# Reading an antibody interface with ZapA

The target is ZapA from Burkholderiales, a bacterial cell division protein.

Target sequence: MEQIDVRILDREYRLAVSPDQRERLLEAVSMVDGRMRALRDSGRVAGIDRIAVMAALQLANELLGAPAAGAGTTTTGDIIRRIRSIKEEIDAEIERQERLF

The binder is an antibody Fv, with chains VH and VL.

Starting design: VH: DVQLQESGPSLVKPSQTLSLTCSVTGDSVTSDEWSWIRKFPGNRLEYMGYVDPDGSTNYNPSLKSRISITRDTSKNQYYLDLNSVTTEDTATYYCANLRKGYWGQGTLVTVSA VL: DIVLTQSPATLSVTPGNSVSLSCRASQSIYHYLHWYQQKSHESPRLLIKYNDILESGIPSRFRGRGRGTRFRLSINSVETEDFGMYFCQQDFNDNITFGGGTKLEIK

A model of the two together, with the target as the first chain:
């Protein structure tokens, strides 16, 4: 096991990783970092915690929307509607929290 | 809407300093990284440098000895100075925000005796 | 310097057909690869950032994929407005570089 420092949206994280998984971890870091940067630069989401949740949802949606071998029970349209619904619930919850303060 | 506009001379003599201005409207020169990019004859694009929100700069190492990027926050402008130019510096110069995808229309600068 | 090599240099296509443009990096740049379009007498237009994130306002017929050193830009059912130059650009490190471009032209 080795420890590496990675940077995601200008914050450092120290992660433990086996040498044979290091390249995959760096690829994952770049995917998450890119999504978070795109969300920040859009101006629609503020706060690193909200940006991280939205990036995770985008990646999960892509994973669920990928053509699965032999699995055709969930359509892309169904997944997009579910993601939109989850996004709307998150946006509403963030707005509720901001109103309390 | 955000607009970027380059201005400056279209002809510069060798050994002189090429000086260009980028005027930014719809956004602030202190809000993000603001870059200079040039396009040579033959369609090759080259990153030159940027200035960031705190006024620090990042330069292409190949230009570091001759380039200066500055800004005037009261005019919402940023500037390119390229010293000791040669005919190989003939290019179309763009100001840009690469992260948000904003580009000026570009200005052709010819370096000729 | 990280060299980005684009191929082919020119790609001729009939509108309605699909194309794929290649960008190869001289070292791994993970997902830090972006795609631009530049039409004649226009400024570059950002299409895709971080390999596969479509920029707002860009048609869904554009798709980026790849990782590491091999990247492709796909255009499904090319429209007449799509003809022009396409550049890849990396910002994995502070020395930002561009590819040499692929010209997409009408067949």

The site is mainly a helical stretch of ZapA. It runs from acidic E23 and E27, past S30, D33 and the tiny G34, to R35, R37, A38 and D41. Binder residues always carry a VH or VL label here, and unlabelled residues are ZapA's. Numbering is sequential along each chain and follows no antibody scheme.

All structures and binding changes are computational predictions, unconfirmed by measurement. Each round makes substitutions in the best design so far, called the reference, and is judged against it.

## The charged residues around the helix

Round 1 combines VH R99N, VL H31N and VL D52N. The predicted binding outlook is positive.

VH R99 forms a salt bridge with D41 but sits near the like charges of R37 and R40. Similarly, VL D52 pairs with R35 but lies close to E62. Neutral asparagine removes both conflicts: VL N52 hydrogen bonds to R35, while VH N99 only grazes D41. VL N31 still hydrogen bonds to S30, though it gives up the histidine's packing against E27 and M31.

The pose shifts, and VL K49 trades contact with A38 for a salt bridge to D41. Relief of repulsion is a plausible explanation, but no single substitution can take the credit. All three enter the reference.

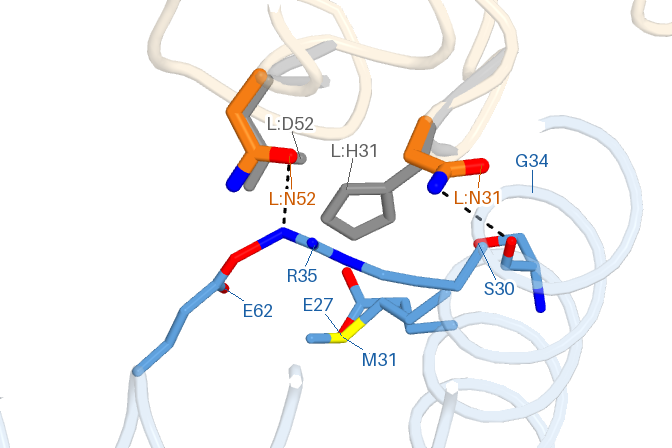
VL H31N and VL D52N near S30, R35 and E62, with old side chains gray, new ones orange and target residues blue. These views use one predicted model apiece and draw its polar contacts as dashes; the text follows the consensus of the predictions, so the two can differ.

## The first VL loop, from E23 to D33

Round 2 makes VL Y30F, VL N31S and VL Y32E. With these in place, ZapA is predicted to be engaged far worse than by the reference.

In the reference, VL Y30 hydrogen bonds to E23 and rests against E23, L26, E27 and S30. VL Y32 covers S30 and D33 and hydrogen bonds to the latter. The variant cannot be placed reliably, so its contacts are unknown. Losing the hydroxyl that reaches E23 and putting an acid beside D33 could both contribute.

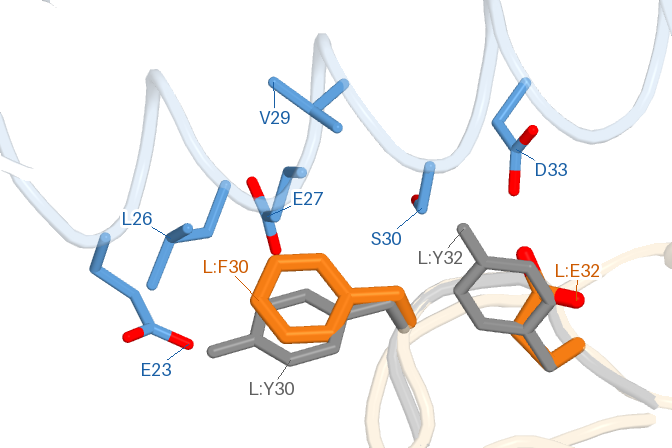
VL Y30F and VL Y32E overlaid on the reference pose, near E23, L26, S30 and D33.

Round 3 brings VH K100R, VL S28N and VL N31D, which leave the predicted hold on ZapA much looser.

VH K100 and VL S28 only brush D41 and E23, respectively, whereas VL N31 hydrogen bonds to both the side chain and backbone of S30. No trustworthy pose emerges. Aspartate lacks asparagine's donor group and adds charge near an acidic surface, making it a suspect, though its effect is not isolated.

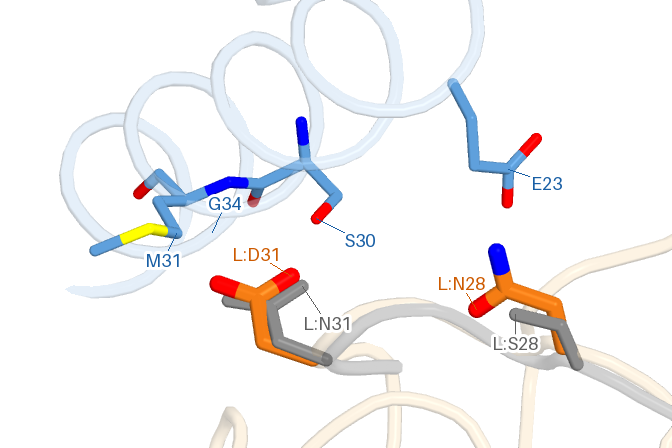
VL N31D and VL S28N overlaid on the reference pose, near E23, S30 and M31.

## The second VL loop, over R35 and A38

Round 4 tries VL I53W alone. The computed binding outlook is strongly negative.

VL I53 lies against R35 and A38, where its compact hydrocarbon can meet the arginine's nonpolar stem and the alanine's methyl group. The tryptophan variant has no dependable pose. Its large ring may simply not fit so close to the helix.

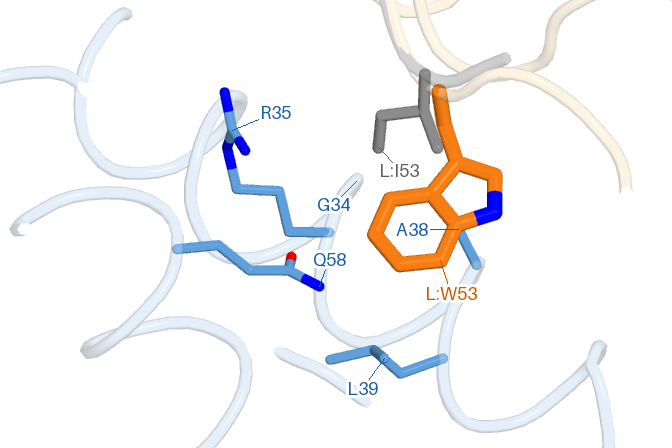
VL I53W with G34, R35, A38, L39 and Q58.

Round 5 makes VL Y32L, VL I53R and VL S56H. With these, modelled engagement is far poorer than the reference's.

Leucine cannot reproduce the hydrogen bond from VL Y32 to D33, and arginine in place of VL I53 would bring positive charge beside R35. VL S56 has only a glancing contact with R44 to lose. The first two changes look more costly, but the variant's placement is too uncertain to tell.

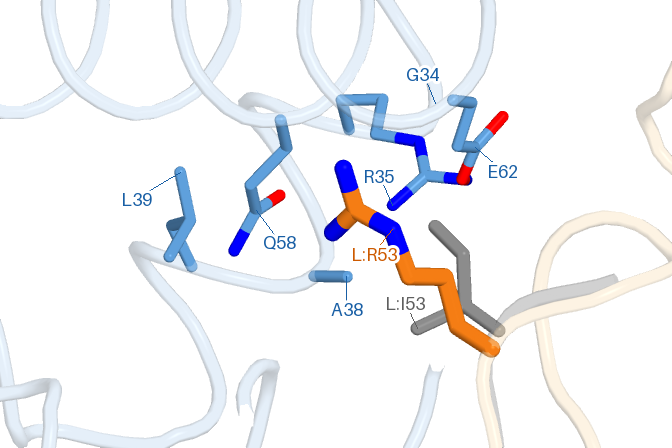
VL I53R overlaid on the reference pose, near R35, A38 and E62.

## The middle of the site and its surroundings

Round 6 introduces VL D91E, which leaves the predicted hold tighter than the reference's.

Neither the aspartate nor the glutamate makes a steady contact with ZapA at this stage. The substitution keeps the charge and adds one methylene of reach, but the contacts do not explain the gain. VL E91 is carried forward.

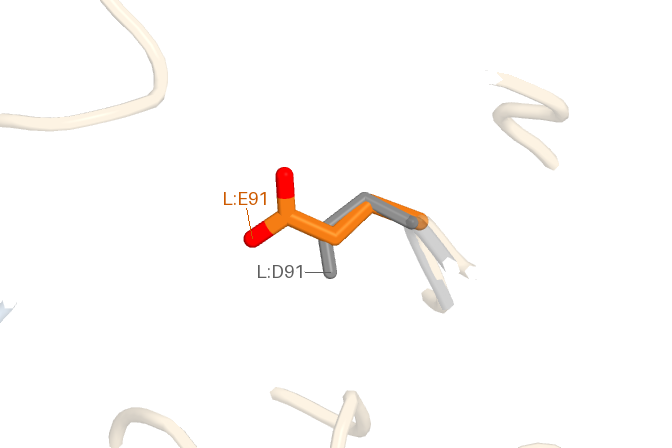
VL D91E, with no target residue near enough to draw.

Round 7 combines VL Y30D, VL Y32I and VL Y50Q. The predicted outlook for binding is strongly negative.

These three tyrosines line the helix, with VL Y50 lying over G34, R37 and A38. Glycine has no side chain, so it leaves a flat patch suited to a ring. The variant finds no convincing pose, plausibly because it loses three broad surfaces and adds an acid near E23 and E27.

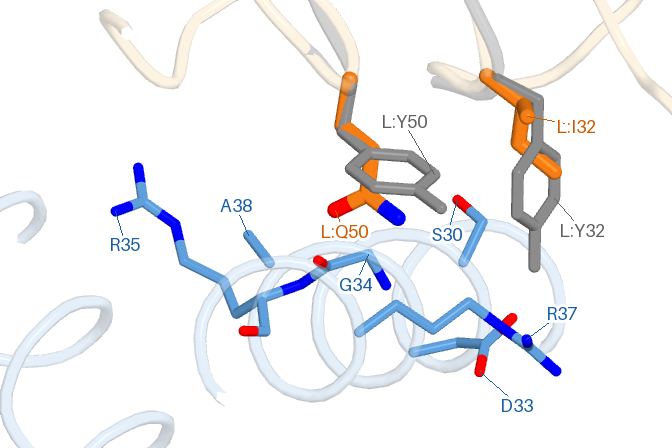
VL Y50Q and VL Y32I overlaid on the reference pose, near D33, G34 and R37.

Round 8 makes VH D54S, VL L33F and VL Y50F. With these in place, ZapA is predicted to be engaged better than by the reference.

Neither VH position 54 nor VL position 33 touches ZapA steadily, before or after. VL F50 stays on G34 and R37 but no longer packs against A38. Meanwhile, R37 gains a hydrogen bond from VH N99 and a salt bridge from VL E91, both introduced earlier. VL N31 picks up M31 while losing its bond to the backbone of S30, and VL Y30 stops packing against S30.

The new partners for R37 may explain the improvement, though which substitution brings them into play is unresolved. All three join the reference.

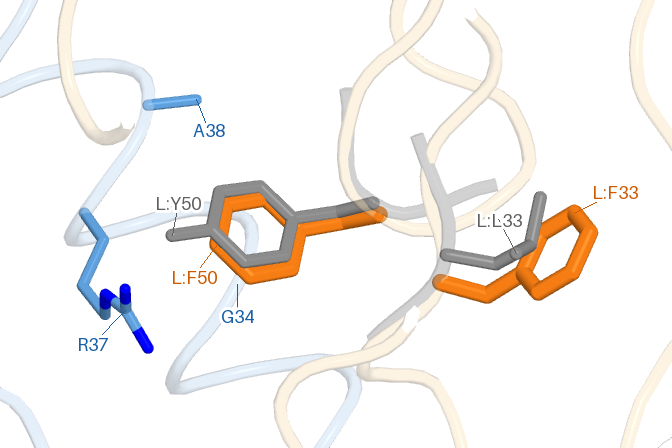
VL Y50F and VL L33F with G34, R37 and A38.

## The aromatic row along the helix

Round 9 brings VL Y30N, VL N31T and VL Y32R, leaving the computed hold far looser.

In the reference, these three residues cover ZapA from E23 to D33, with hydrogen bonds to E23, S30 and D33. The replacements can all form hydrogen bonds, and arginine might pair with D33, yet no reliable pose results. Polar groups alone seem a poor replacement for the rings.

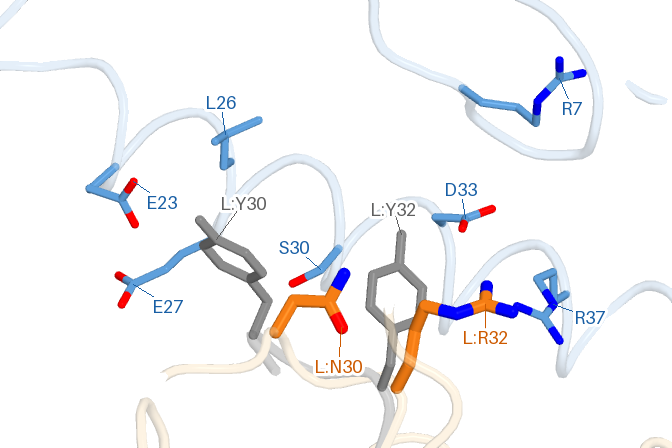
VL Y32R and VL Y30N overlaid on the reference pose, near E23, E27, D33 and R37.

Round 10 tries VL Y30R, VL K49L and VL F50Y. The expected binding outlook is strongly negative.

The new contacts look attractive: VL R30 forms salt bridges with E23 and E27 and lies against L26 and S30, while VL Y50 regains A38. VL L49 grazes A38, where the lysine grazed D41 too. However, the pose shifts and VH N99 loses its bond to R37. New salt bridges apparently need not make up for a disturbed fit.

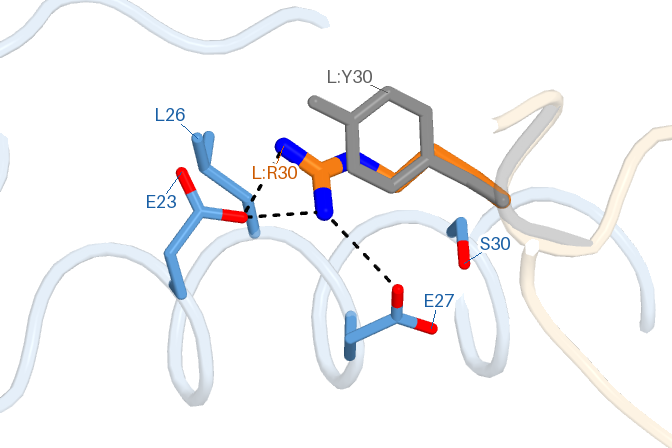
VL Y30R with E23, L26, E27 and S30, the old binder overlaid on the new pose.

Round 11 makes VL Y30A, VL Y32L and VL F50M. With these, predicted engagement falls far below the reference's.

The replacements are nonpolar, but none offers a flat face to L26, S30 or G34, or a hydroxyl to E23 or D33. The variant cannot be positioned with confidence. Together with round 9, this suggests that the row needs aromatic shape as well as suitable polarity.

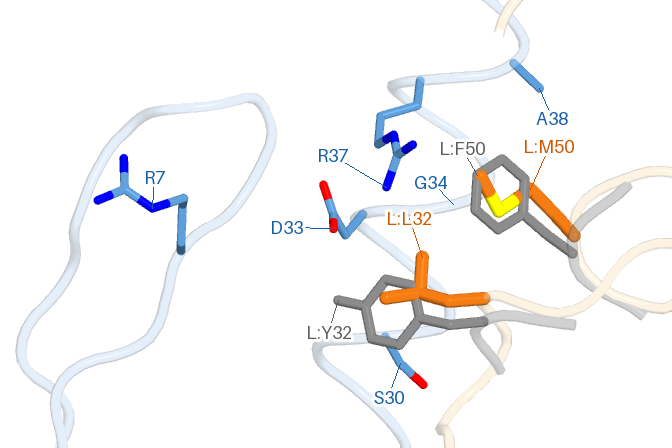
VL Y32L and VL F50M overlaid on the reference pose, near S30, D33, G34 and R37.

## The surface around R35 and R37

Round 12 combines VL F50Y, VL I53L and VL E91D, which leave the modelled hold much looser.

Each change is conservative, and two restore starting residues, yet the binder moves. VL positions 50 and 53 lose steady contact with ZapA, and VL D91 makes a backbone hydrogen bond to R84 in place of the glutamate's salt bridge to R37. The links from VH N99 to R37, VL N31 to M31 and VL N52 to R35 also vanish. Small differences in shape and reach may matter greatly in combination.

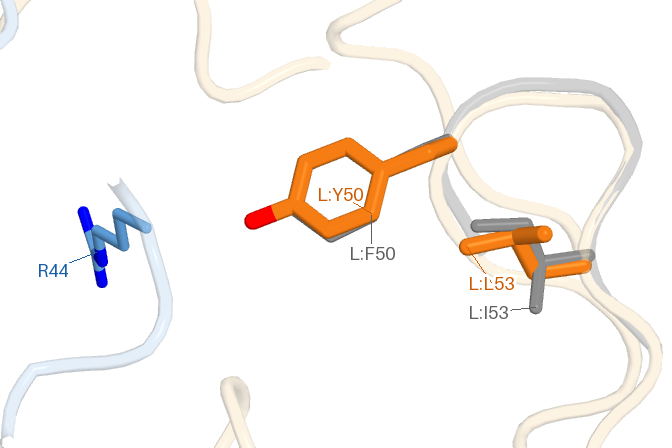
VL F50Y and VL I53L with R44, the old binder overlaid on the new pose.

Round 13 tests VL I53E alone. Its predicted binding outlook is strongly negative.

Glutamate might seem a natural partner for R35, but no credible pose appears. The isoleucine's role is packing against R35 and A38, and a carboxylate may be costly to bury there. With round 4, this points to a need for both modest size and nonpolar character.

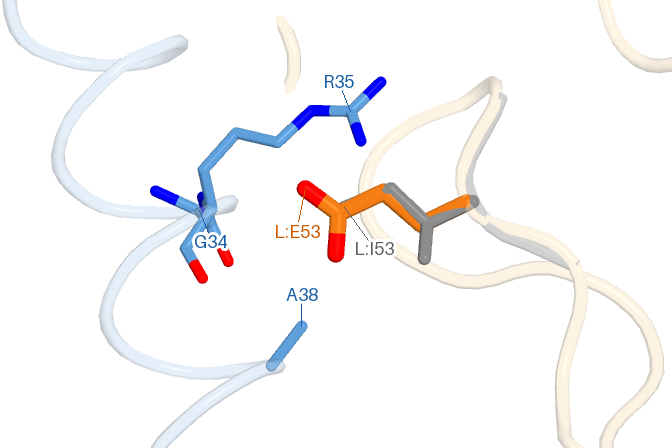
VL I53E overlaid on the reference pose, near G34, R35 and A38.

## The ring contacts at L26 and G34

Round 14 makes VL Y30G, VL F50L and VL N52D. With these in place, ZapA is expected to be engaged far worse than by the reference.

VL G30 only skims L26, E27 and S30, VL L50 hardly reaches G34, and VL D52 does not keep the bond to R35. In the shifted pose, VL Y32 finds V29 and the backbone of R7, and VL F92 meets L26. These gains seem insufficient, as VH N99 also loses R37 and VL N31 stops packing against S30 and M31.

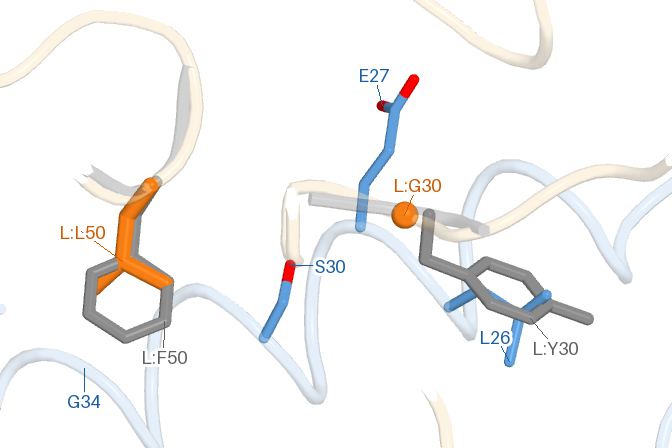
VL Y30G and VL F50L with L26, E27, S30 and G34, the old binder overlaid on the new pose.

Round 15 isolates VL Y30G, which leaves the predicted hold looser.

The hydrogen bond to E23 and the packing against E23, L26 and E27 give way to a faint touch on S30. The tyrosine therefore appears to matter in its own right. The loss is smaller than in round 14, suggesting that the other substitutions there add to the damage.

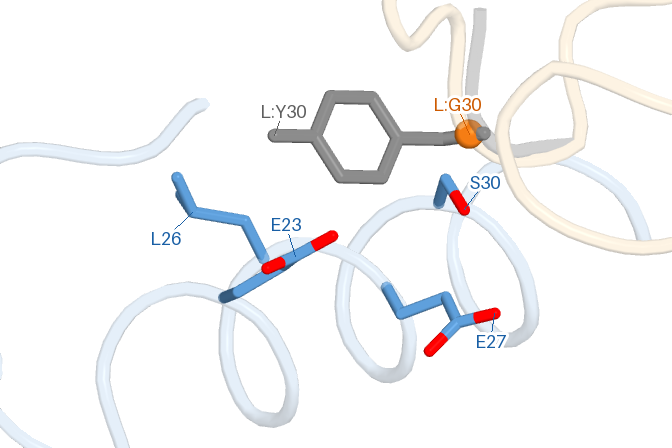
VL Y30G with E23, L26, E27 and S30.

## The whole interface

The best design is the one from round 8. It carries VH D54S and VH R99N, with VL H31N, VL L33F, VL Y50F, VL D52N and VL D91E. Its interface is modelled with confidence, and it is predicted to bind far better than the start.

Final design: VH: DVQLQESGPSLVKPSQTLSLTCSVTGDSVTSDEWSWIRKFPGNRLEYMGYVDPSGSTNYNPSLKSRISITRDTSKNQYYLDLNSVTTEDTATYYCANLNKGYWGQGTLVTVSA VL: DIVLTQSPATLSVTPGNSVSLSCRASQSIYNYFHWYQQKSHESPRLLIKFNNILESGIPSRFRGRGRGTRFRLSINSVETEDFGMYFCQQEFNDNITFGGGTKLEIK

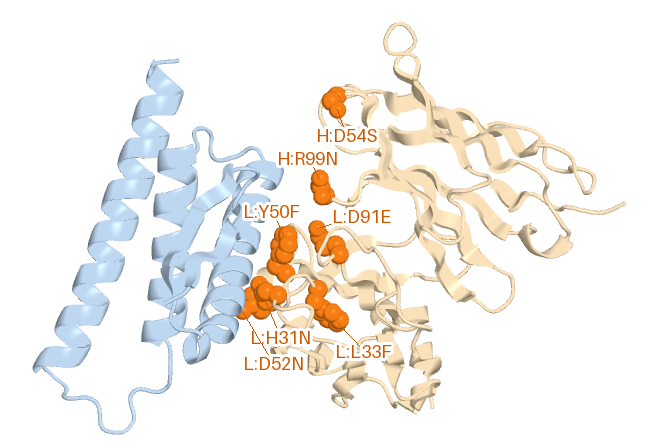
The final complex, with ZapA pale blue, the binder pale orange and side chains that differ from the start as orange spheres.

The predictions favor a row of rings along the ZapA helix: VL Y30 on E23, L26 and E27, VL Y32 on S30 and D33, and VL F50 over G34 and R37. Beside them, compact, nonpolar VL I53 covers R35 and A38. Of these four, only VL Y30 and VL I53 are supported by single substitutions.

Around this core, the favored design places neutral amides at VL N31, VL N52 and VH N99, which meet S30, R35 and R37, respectively. Salt bridges join VL E91 to R37 and framework VL R67 to E27. VH K100 rests against D41, although VH D32 leaves a like charge near that residue.

The predictions argue against stripping out the rings, putting bulk or charge at VL position 53, and adding acids to the first VL loop where it faces E23, E27 and D33. They also caution against trading a fitted packing contact for a possible salt bridge.